User: What is the target, and where does the binder sit?

Advisor: It is bL21, a large ribosomal subunit protein from candidate phyla bacteria. A 72-residue helical minibinder lies against its strands and adjoining loops.

User: Here are the starting sequences.

Target: MKYAVIVTGGKQYQVAEGETIKVEKLEGKPKKAVKFSDVLLVVSDKVRKIGTPKVAGASVTAEIVAQKKAKKIRVAKFRAKSRYRLVRGHRQNITELAIKKIT

Binder: GEYRYTKAQKEVMAKVLKEESRAFREKTGKKNPKLWLEYRQAFAQLIKAIEQDDPAGVRRYDAKMEELERRQ

In silico complex, binder last:
């Protein structure tokens, strides 16, 4: 089994080849190829590469599956209008990716 | 500098690498407890090196863990 830890949108994701994951919004339509070079770890049955802090020469390729909105989140707030507006309708845009190859 | 792990990155790295340590223990812990002890010690040092942004330590203890994995 081959997996990696990548960084995109300031967040870290453990990904495996053939996995579908949801990440911070990326630009593009479904079927667009995406390549990630910010790789912290690559592990396979025979190889482990630990970044210091990034694994040089490593990459992960993926394909956009869909552009979606995350489920709404709710936070209790004081009734200060614009500054403390409840996150009603606050839905992060997310991009669903199919992980194709970890190199 | 910008070439160091963030706190969040250190946390994810520790979590993911703990899965590797657990797999080693499951394969080797009963059959060769001494080898497991050596691996556990090297793993602890690897995690410490990541926490301390010590790339030489990371290379050293990852190499030690690889050597022990070849002896399973």
């Amino acid at each position: 089994m081959k997996y990696a830890v990548i960084v995109t949108g300031g967040k870290q994701y453990q990904v495996a080849e053939g996995e579908t994951i949801k990440v911070e919004k990326l630009e593009g339509k479904p079927k667009k190829a995406v390549k990630f070079s910010d790789v912290l770890l690559v592990v396979s049955d025979k190889v482990r590469k630990i970044g210091t802090p990034k694994v040089a020469g490593a990459s992960v390729t993926a394909e956009i599956v869909a552009q979606k909105k995350a489920k709404k989140i709710r936070v209790a707030k004081f009734r200060a209008k614009s500054r403390y507006r409840l996150v009603r309708g606050h839905r992060q845009n997310i991009t669903e990716l199919a992980i194709k190859k970890i190199t | 500098g910008e070439y160091r792990y963030t706190k969040a990155q250190k946390e994810v790295m520790a979590k993911v690498l703990k899965e590797e340590s657990r797999a080693f223990r499951e394969k080797t812990g009963k059959k060769n407890p001494k080898l497991w002890l050596e691996y556990r010690q090297a793993f602890a040092q690897l995690i410490k090196a990541i926490e301390q942004d010590d790339p030489a330590g990371v290379r050293r203890y990852d190499a030690k863990m690889e050597e022990l994995e070849r002896r399973q």

What does the site offer?

Advisor: The target presents hydrophobic Leu40, Leu41 and Ile50, polar Tyr3 and Gln12, charged Arg48, and a loop through Gly51, Thr52 and Pro53. All structures and binding outcomes here are computed, not measured. Each round mutates the best binder so far, the parent sequence.

User: Binder Tyr3 grazes target Thr52 and Pro53, Leu17 packs against target Leu41 and Ile50, and Glu20 hydrogen-bonds to target Tyr3. Do Y3M, L17S and E20D strengthen binding?

Advisor: No, predicted binding gets far weaker, with no reliable pose. Serine may strip away hydrophobic cover, though any of the mutations could be responsible.

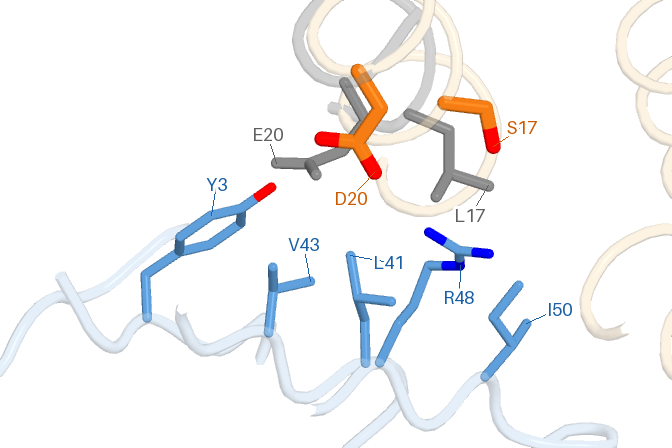
E20D and L17S are overlaid on the parent's pose near target Tyr3, Leu41 and Ile50, with old side chains gray, new ones orange and target residues blue. Each close-up shows one of several predicted models, with close polar atoms joined by dashes; a bond that most other predictions lack is treated as absent in the text.

User: Do Y3W and E66V favour binding or disfavour it? Binder Tyr3 skims the target loop, and Glu66 skims target Arg48.

Advisor: They strongly disfavour it in the prediction, leaving the placement uncertain. Such faint original contacts don't explain why.

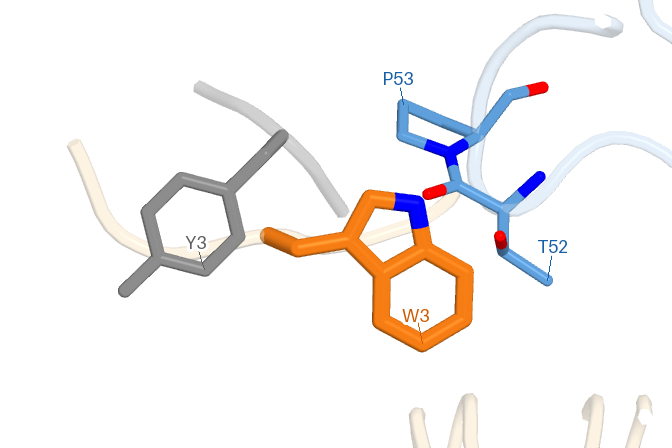
Y3W is shown by target Thr52 and Pro53.

User: Should I expect Y5K, L17M and E20Q to boost binding? Binder Tyr5 hydrogen-bonds to target Gly51's backbone and rests on Pro53, while Leu17 and Glu20 meet target Leu41, Ile50 and Tyr3.

Advisor: No, expect a steep decline, with no dependable pose. Losing the aromatic ring against the loop is one possible cause.

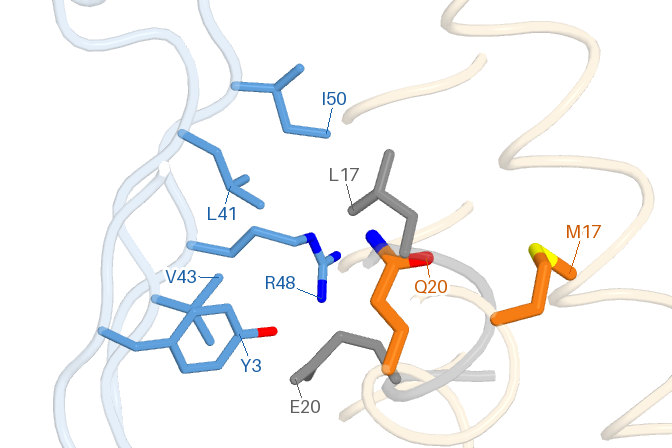
E20Q and L17M are overlaid on the parent's pose near target Tyr3, Leu41 and Ile50.

User: Binder Glu11 has no steady contact, while Asp62 salt-bridges target Arg48, bonds to its backbone and touches Ile50. Do E11R and D62N strengthen binding?

Advisor: Yes, predicted binding strengthens, and both join the parent sequence. Arg11 makes no lasting contact. Asn62 hydrogen-bonds to Arg48's side chain and backbone, plausibly helped by an amide's ability to donate and accept. Binder Glu20 now salt-bridges Arg48, and Glu66 bonds to its backbone.

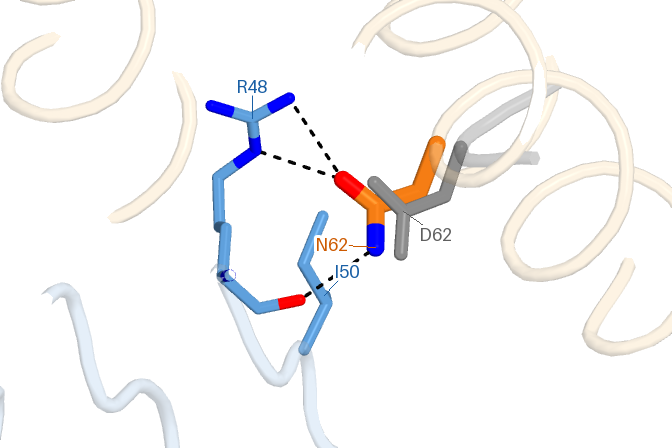
D62N is shown beside target Arg48 and Ile50.

User: Do Y5D and E20Q favour binding or disfavour it? Binder Tyr5 contacts target Leu40, Gly51 and Pro53, and Glu20 links target Tyr3 and Arg48.

Advisor: They disfavour it, as modelled. Gln20 hydrogen-bonds to both partners, but Asp5 retains only Pro53, probably lacking tyrosine's reach.

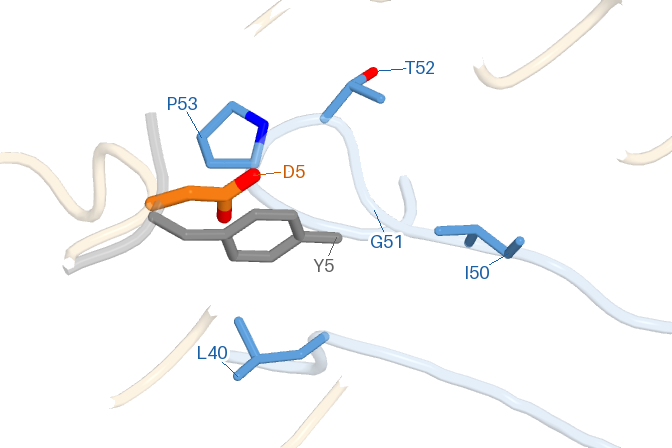
Y5D is shown near target Leu40, Gly51 and Pro53.

User: Should I expect E2Q, Y39D and E66S to boost binding? Binder Glu2 has no stable partner, Tyr39 brushes target Arg48, and Glu66 bonds to that arginine's backbone.

Advisor: No, expect a large decline. Asp39 gains a salt bridge to Arg48, but binder Ser66 and Asn62 lack the backbone bonds, which may matter more.

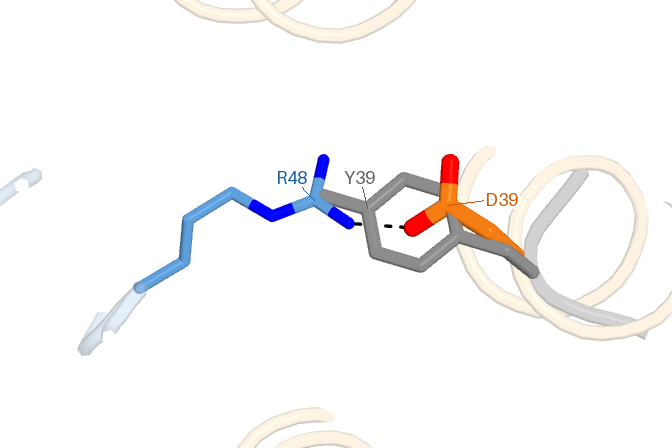
Y39D is shown by target Arg48, with the old binder overlaid on the new pose.

User: Binder Tyr3 and Arg4 graze target Pro53, and Val58 sits on target Ile50 and Thr52. Do Y3W, R4W and V58W strengthen binding?

Advisor: No, predicted binding is much weaker, and no convincing pose emerges. The bulky rings may crowd the target loop.

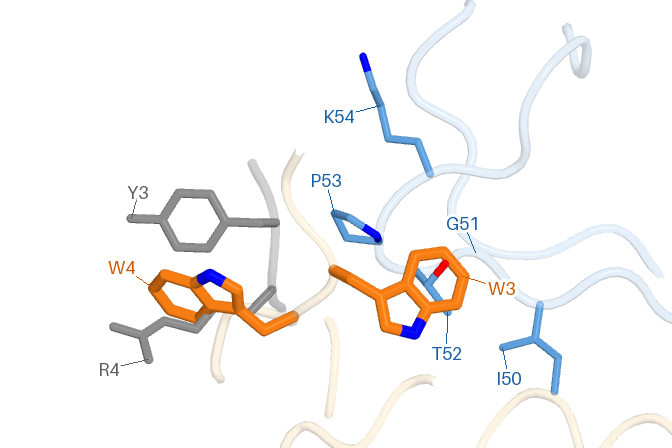
R4W and Y3W are overlaid on the parent's pose near target Thr52 and Pro53.

User: Do A8Q and E66Q favour binding or disfavour it? Binder Ala8 hardly reaches target Gln12, and Glu66 bonds to target Arg48's backbone.

Advisor: They favour it in the prediction, and both enter the parent sequence. Gln8 packs against Gln12, while Gln66 keeps the backbone bond and adds packing on Arg48. Either closer fit could account for the gain.

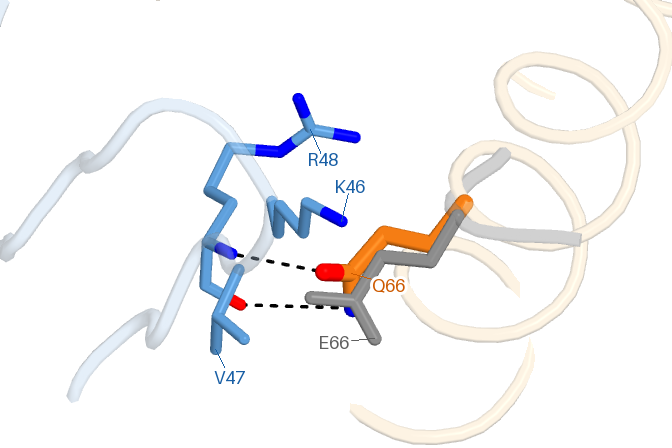
E66Q is shown beside target Lys46, Val47 and Arg48.

User: Should I expect Q8E, Q9T and L17V to boost binding? Binder Gln8 and Gln9 touch target Gln12, Gln9 also meets Leu40, and Leu17 covers target Leu41 and Ile50.

Advisor: No, expect a sharp decline. The pose shifts, Glu8 disengages, Thr9 bonds to Gln12 but leaves Leu40, and Val17 scarcely reaches Ile50. Shorter side chains probably fill the site poorly.

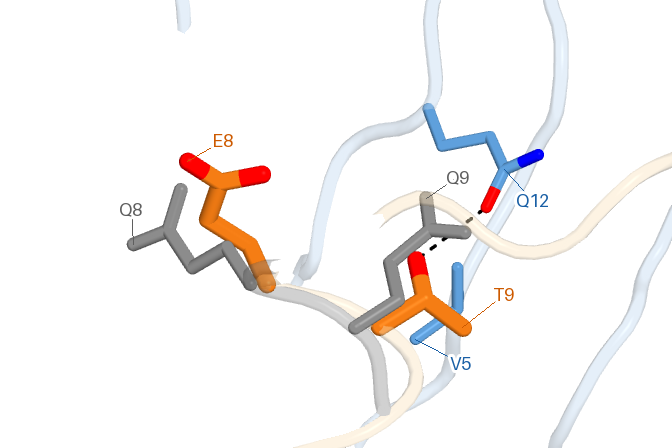
Q9T and Q8E are shown near target Val5 and Gln12, with the old binder overlaid on the new pose.

User: Binder Gln9 lies against target Gln12 and Leu40, and Glu20 links target Tyr3 and Arg48. Do Q9D and E20L strengthen binding?

Advisor: No, predicted binding gets weaker. Asp9 bonds to Gln12 and still touches Leu40, while Leu20 trades polar bonds for packing on target Val43 and Arg48. Placing a charge beside Leu40 may be costly.

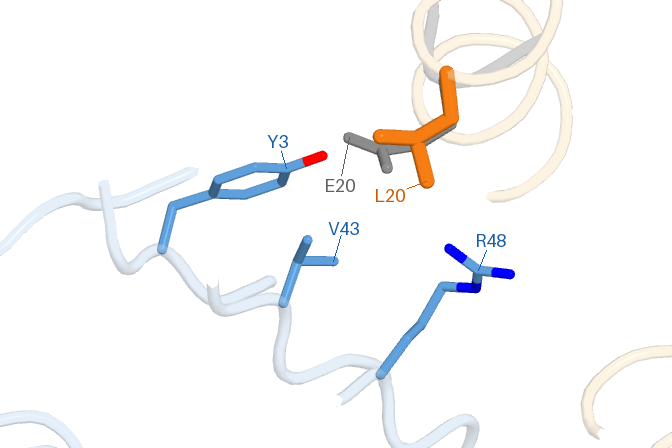
E20L is shown among target Tyr3, Val43 and Arg48.

User: Do Y3H, V12L and N62F favour binding or disfavour it? Binder Tyr3 skims the loop, Val12 touches target Gln12, and Asn62 bonds to target Arg48 and touches Ile50.

Advisor: They are predicted to disfavour it. Leu12 and Phe62 touch more of the target, but Asn62's hydrogen bonds vanish, and binder Leu17 and Leu46 lose Ile50. The added bulk seems to displace useful packing.

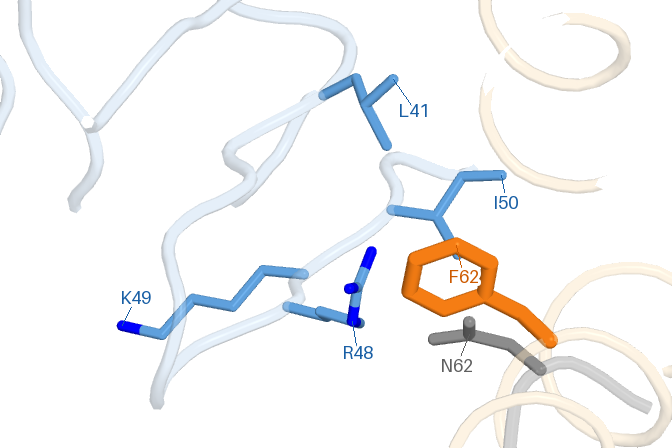
N62F is shown against target Leu41, Arg48, Lys49 and Ile50.

User: Should I expect M13L, K15R and V16I to boost binding? Binder Met13 covers target Leu40 and Leu41, Lys15 has no steady contact, and Val16 meets target Tyr3, Val5, Gln14 and Leu41.

Advisor: Yes, a boost is likely, and all join the parent sequence. Leu13 spans Leu40 and Ile50, Ile16 keeps only Leu41, and Arg15 brushes Gln14. Binder Tyr5 also packs more broadly along the loop, suggesting a better hydrophobic fit.

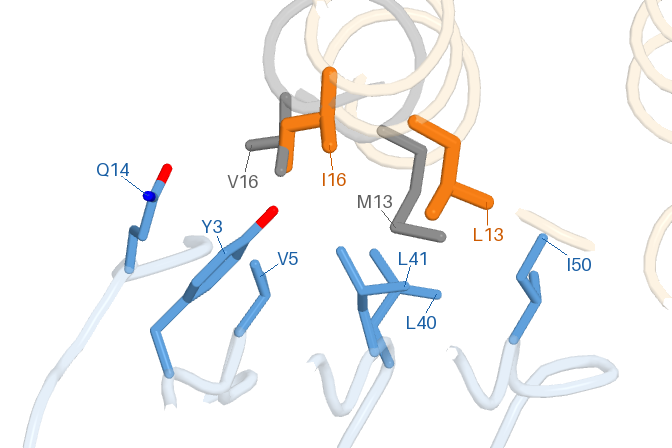
V16I and M13L are shown near target Leu40, Leu41 and Ile50.

User: Binder Tyr5 lines the loop and bonds to target Gly51, while Asn62 bonds to target Arg48. Do Y5F and N62I strengthen binding?

Advisor: No, predicted binding gets far weaker. Both replacements still pack, but their side chains cannot hydrogen-bond, a likely cost. Binder Leu13 and Ile16 also lose their hydrophobic partners.

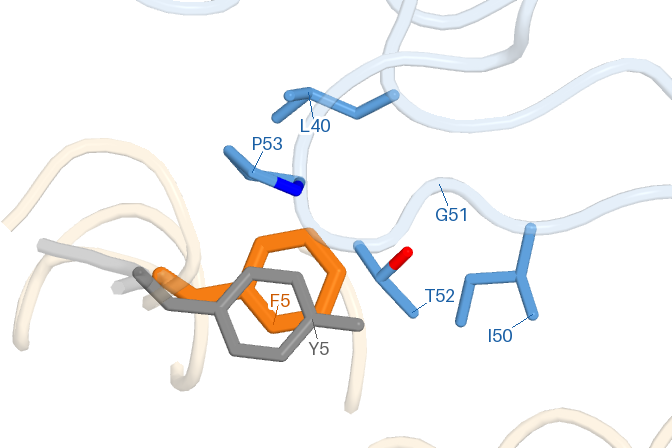
Y5F is shown against target Leu40, Ile50, Gly51 and Pro53.

User: Do Q9A and P55A favour binding or disfavour it? Binder Gln9 touches target Gln12 and Leu40, and Pro55 rests on target Thr52.

Advisor: They heavily disfavour it, as computed. Ala55 keeps Thr52 and Ala9 keeps Leu40, so the lost Gln12 contact is the likelier cause.

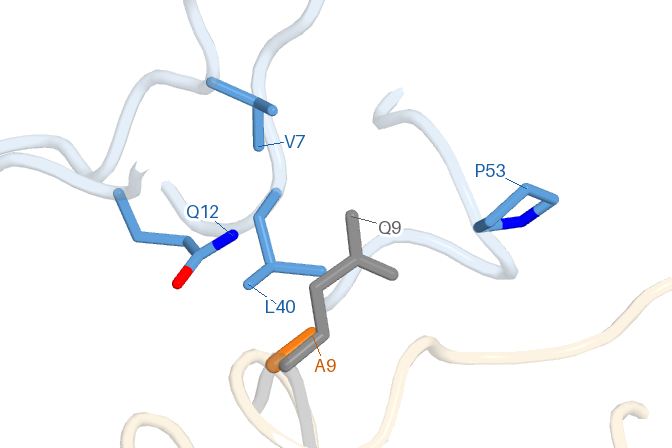
Q9A is shown near target Gln12 and Leu40.

User: Should I expect Q8E, L13A and E69R to boost binding? Binder Gln8 meets target Gln12, Leu13 covers target Leu40 and Ile50, and Glu69 salt-bridges target Arg48.

Advisor: No, expect a severe decline, without a trustworthy pose. Alanine could leave a cavity, and Arg69 could repel Arg48.

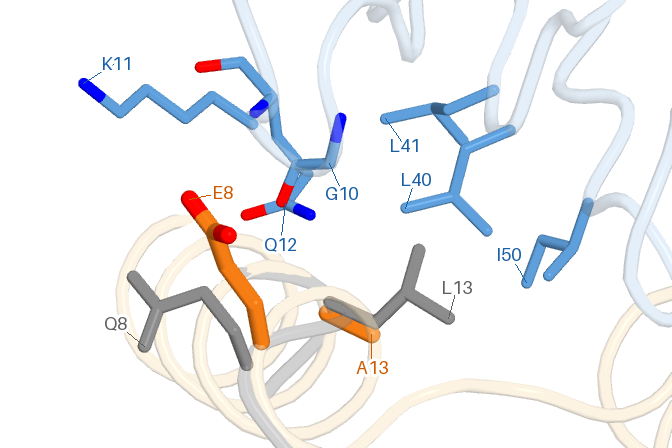
L13A and Q8E are overlaid on the parent's pose near target Gln12, Leu40 and Ile50.

User: Binder Glu2 grazes target Pro53, Glu20 salt-bridges target Arg48, and Pro55 touches target Thr52. Do E2P, E20A and P55E strengthen binding?

Advisor: No, predicted binding stays about the same, so the parent sequence stands. Ala20 gives up the salt bridge, and Glu55 gains a hydrogen bond to Thr52. Either that bridge is dispensable or the changes offset each other.

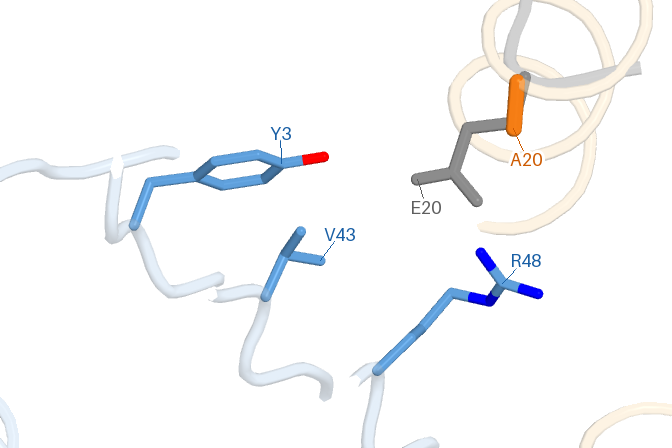
E20A is shown near target Tyr3, Val43 and Arg48.

User: Do Q8A, Q9A and Q66N favour binding or disfavour it? Binder Gln8 and Gln9 pack against target Gln12, and Gln66 packs against target Arg48 and bonds to its backbone.

Advisor: They strongly disfavour it in the prediction. Asn66 keeps the bond but packs on target Val47 instead. Both alanines largely abandon Gln12, again suggesting that contact matters.

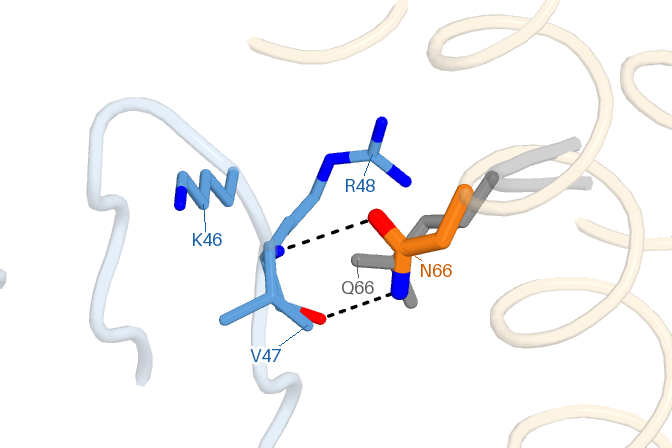
Q66N is shown beside target Val47 and Arg48.

User: Should I expect E2Q and Y3V to boost binding? Binder Glu2 and Tyr3 only skim the loop around target Pro53.

Advisor: No, expect essentially no change, and neither is kept. Val3 packs on Pro53 and Gln2 has no steady partner, so this edge seems to tolerate a smaller residue.

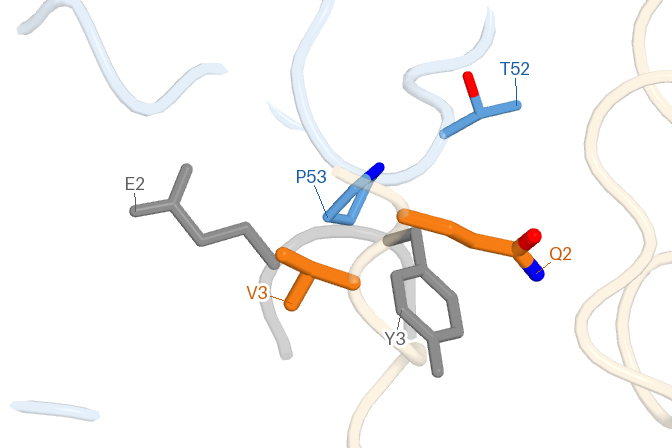
Y3V and E2Q are shown near target Thr52 and Pro53.

User: Which design is best overall, and what does this target want?

Advisor: The best carries A8Q, E11R, M13L, K15R, V16I, D62N and E66Q, with a confidently modelled interface and far better predicted binding than the start.

Final binder: GEYRYTKQQKRVLARILKEESRAFREKTGKKNPKLWLEYRQAFAQLIKAIEQDDPAGVRRYNAKMQELERRQ

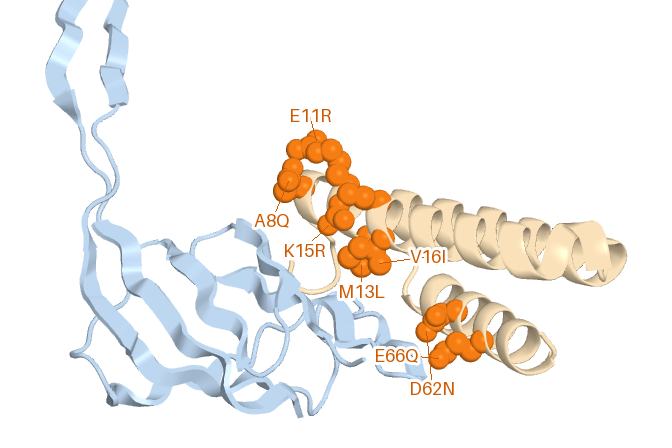
The whole final complex shows the target in pale blue, the binder in pale orange and the mutated side chains as orange spheres.

The predictions favour medium-sized hydrophobic side chains over target Leu40, Leu41 and Ile50, supplied by binder Leu13, Ile16, Leu17, Leu46 and Val58. They favour tyrosine at binder position 5, packing along the loop while bonding to target Gly51, and glutamines at 8 and 9, reaching target Gln12. Around target Arg48, they favour the amides of binder Asn62 and Gln66 for backbone bonding, with Glu69 supplying opposite charge and Glu20 apparently more negotiable.

They argue against tryptophans beside the loop, shortening binder residues 9, 13, 17 or 66, and replacing the hydrogen bonds at 5 and 62 with packing alone. Since every round combines mutations, each individual preference remains an inference.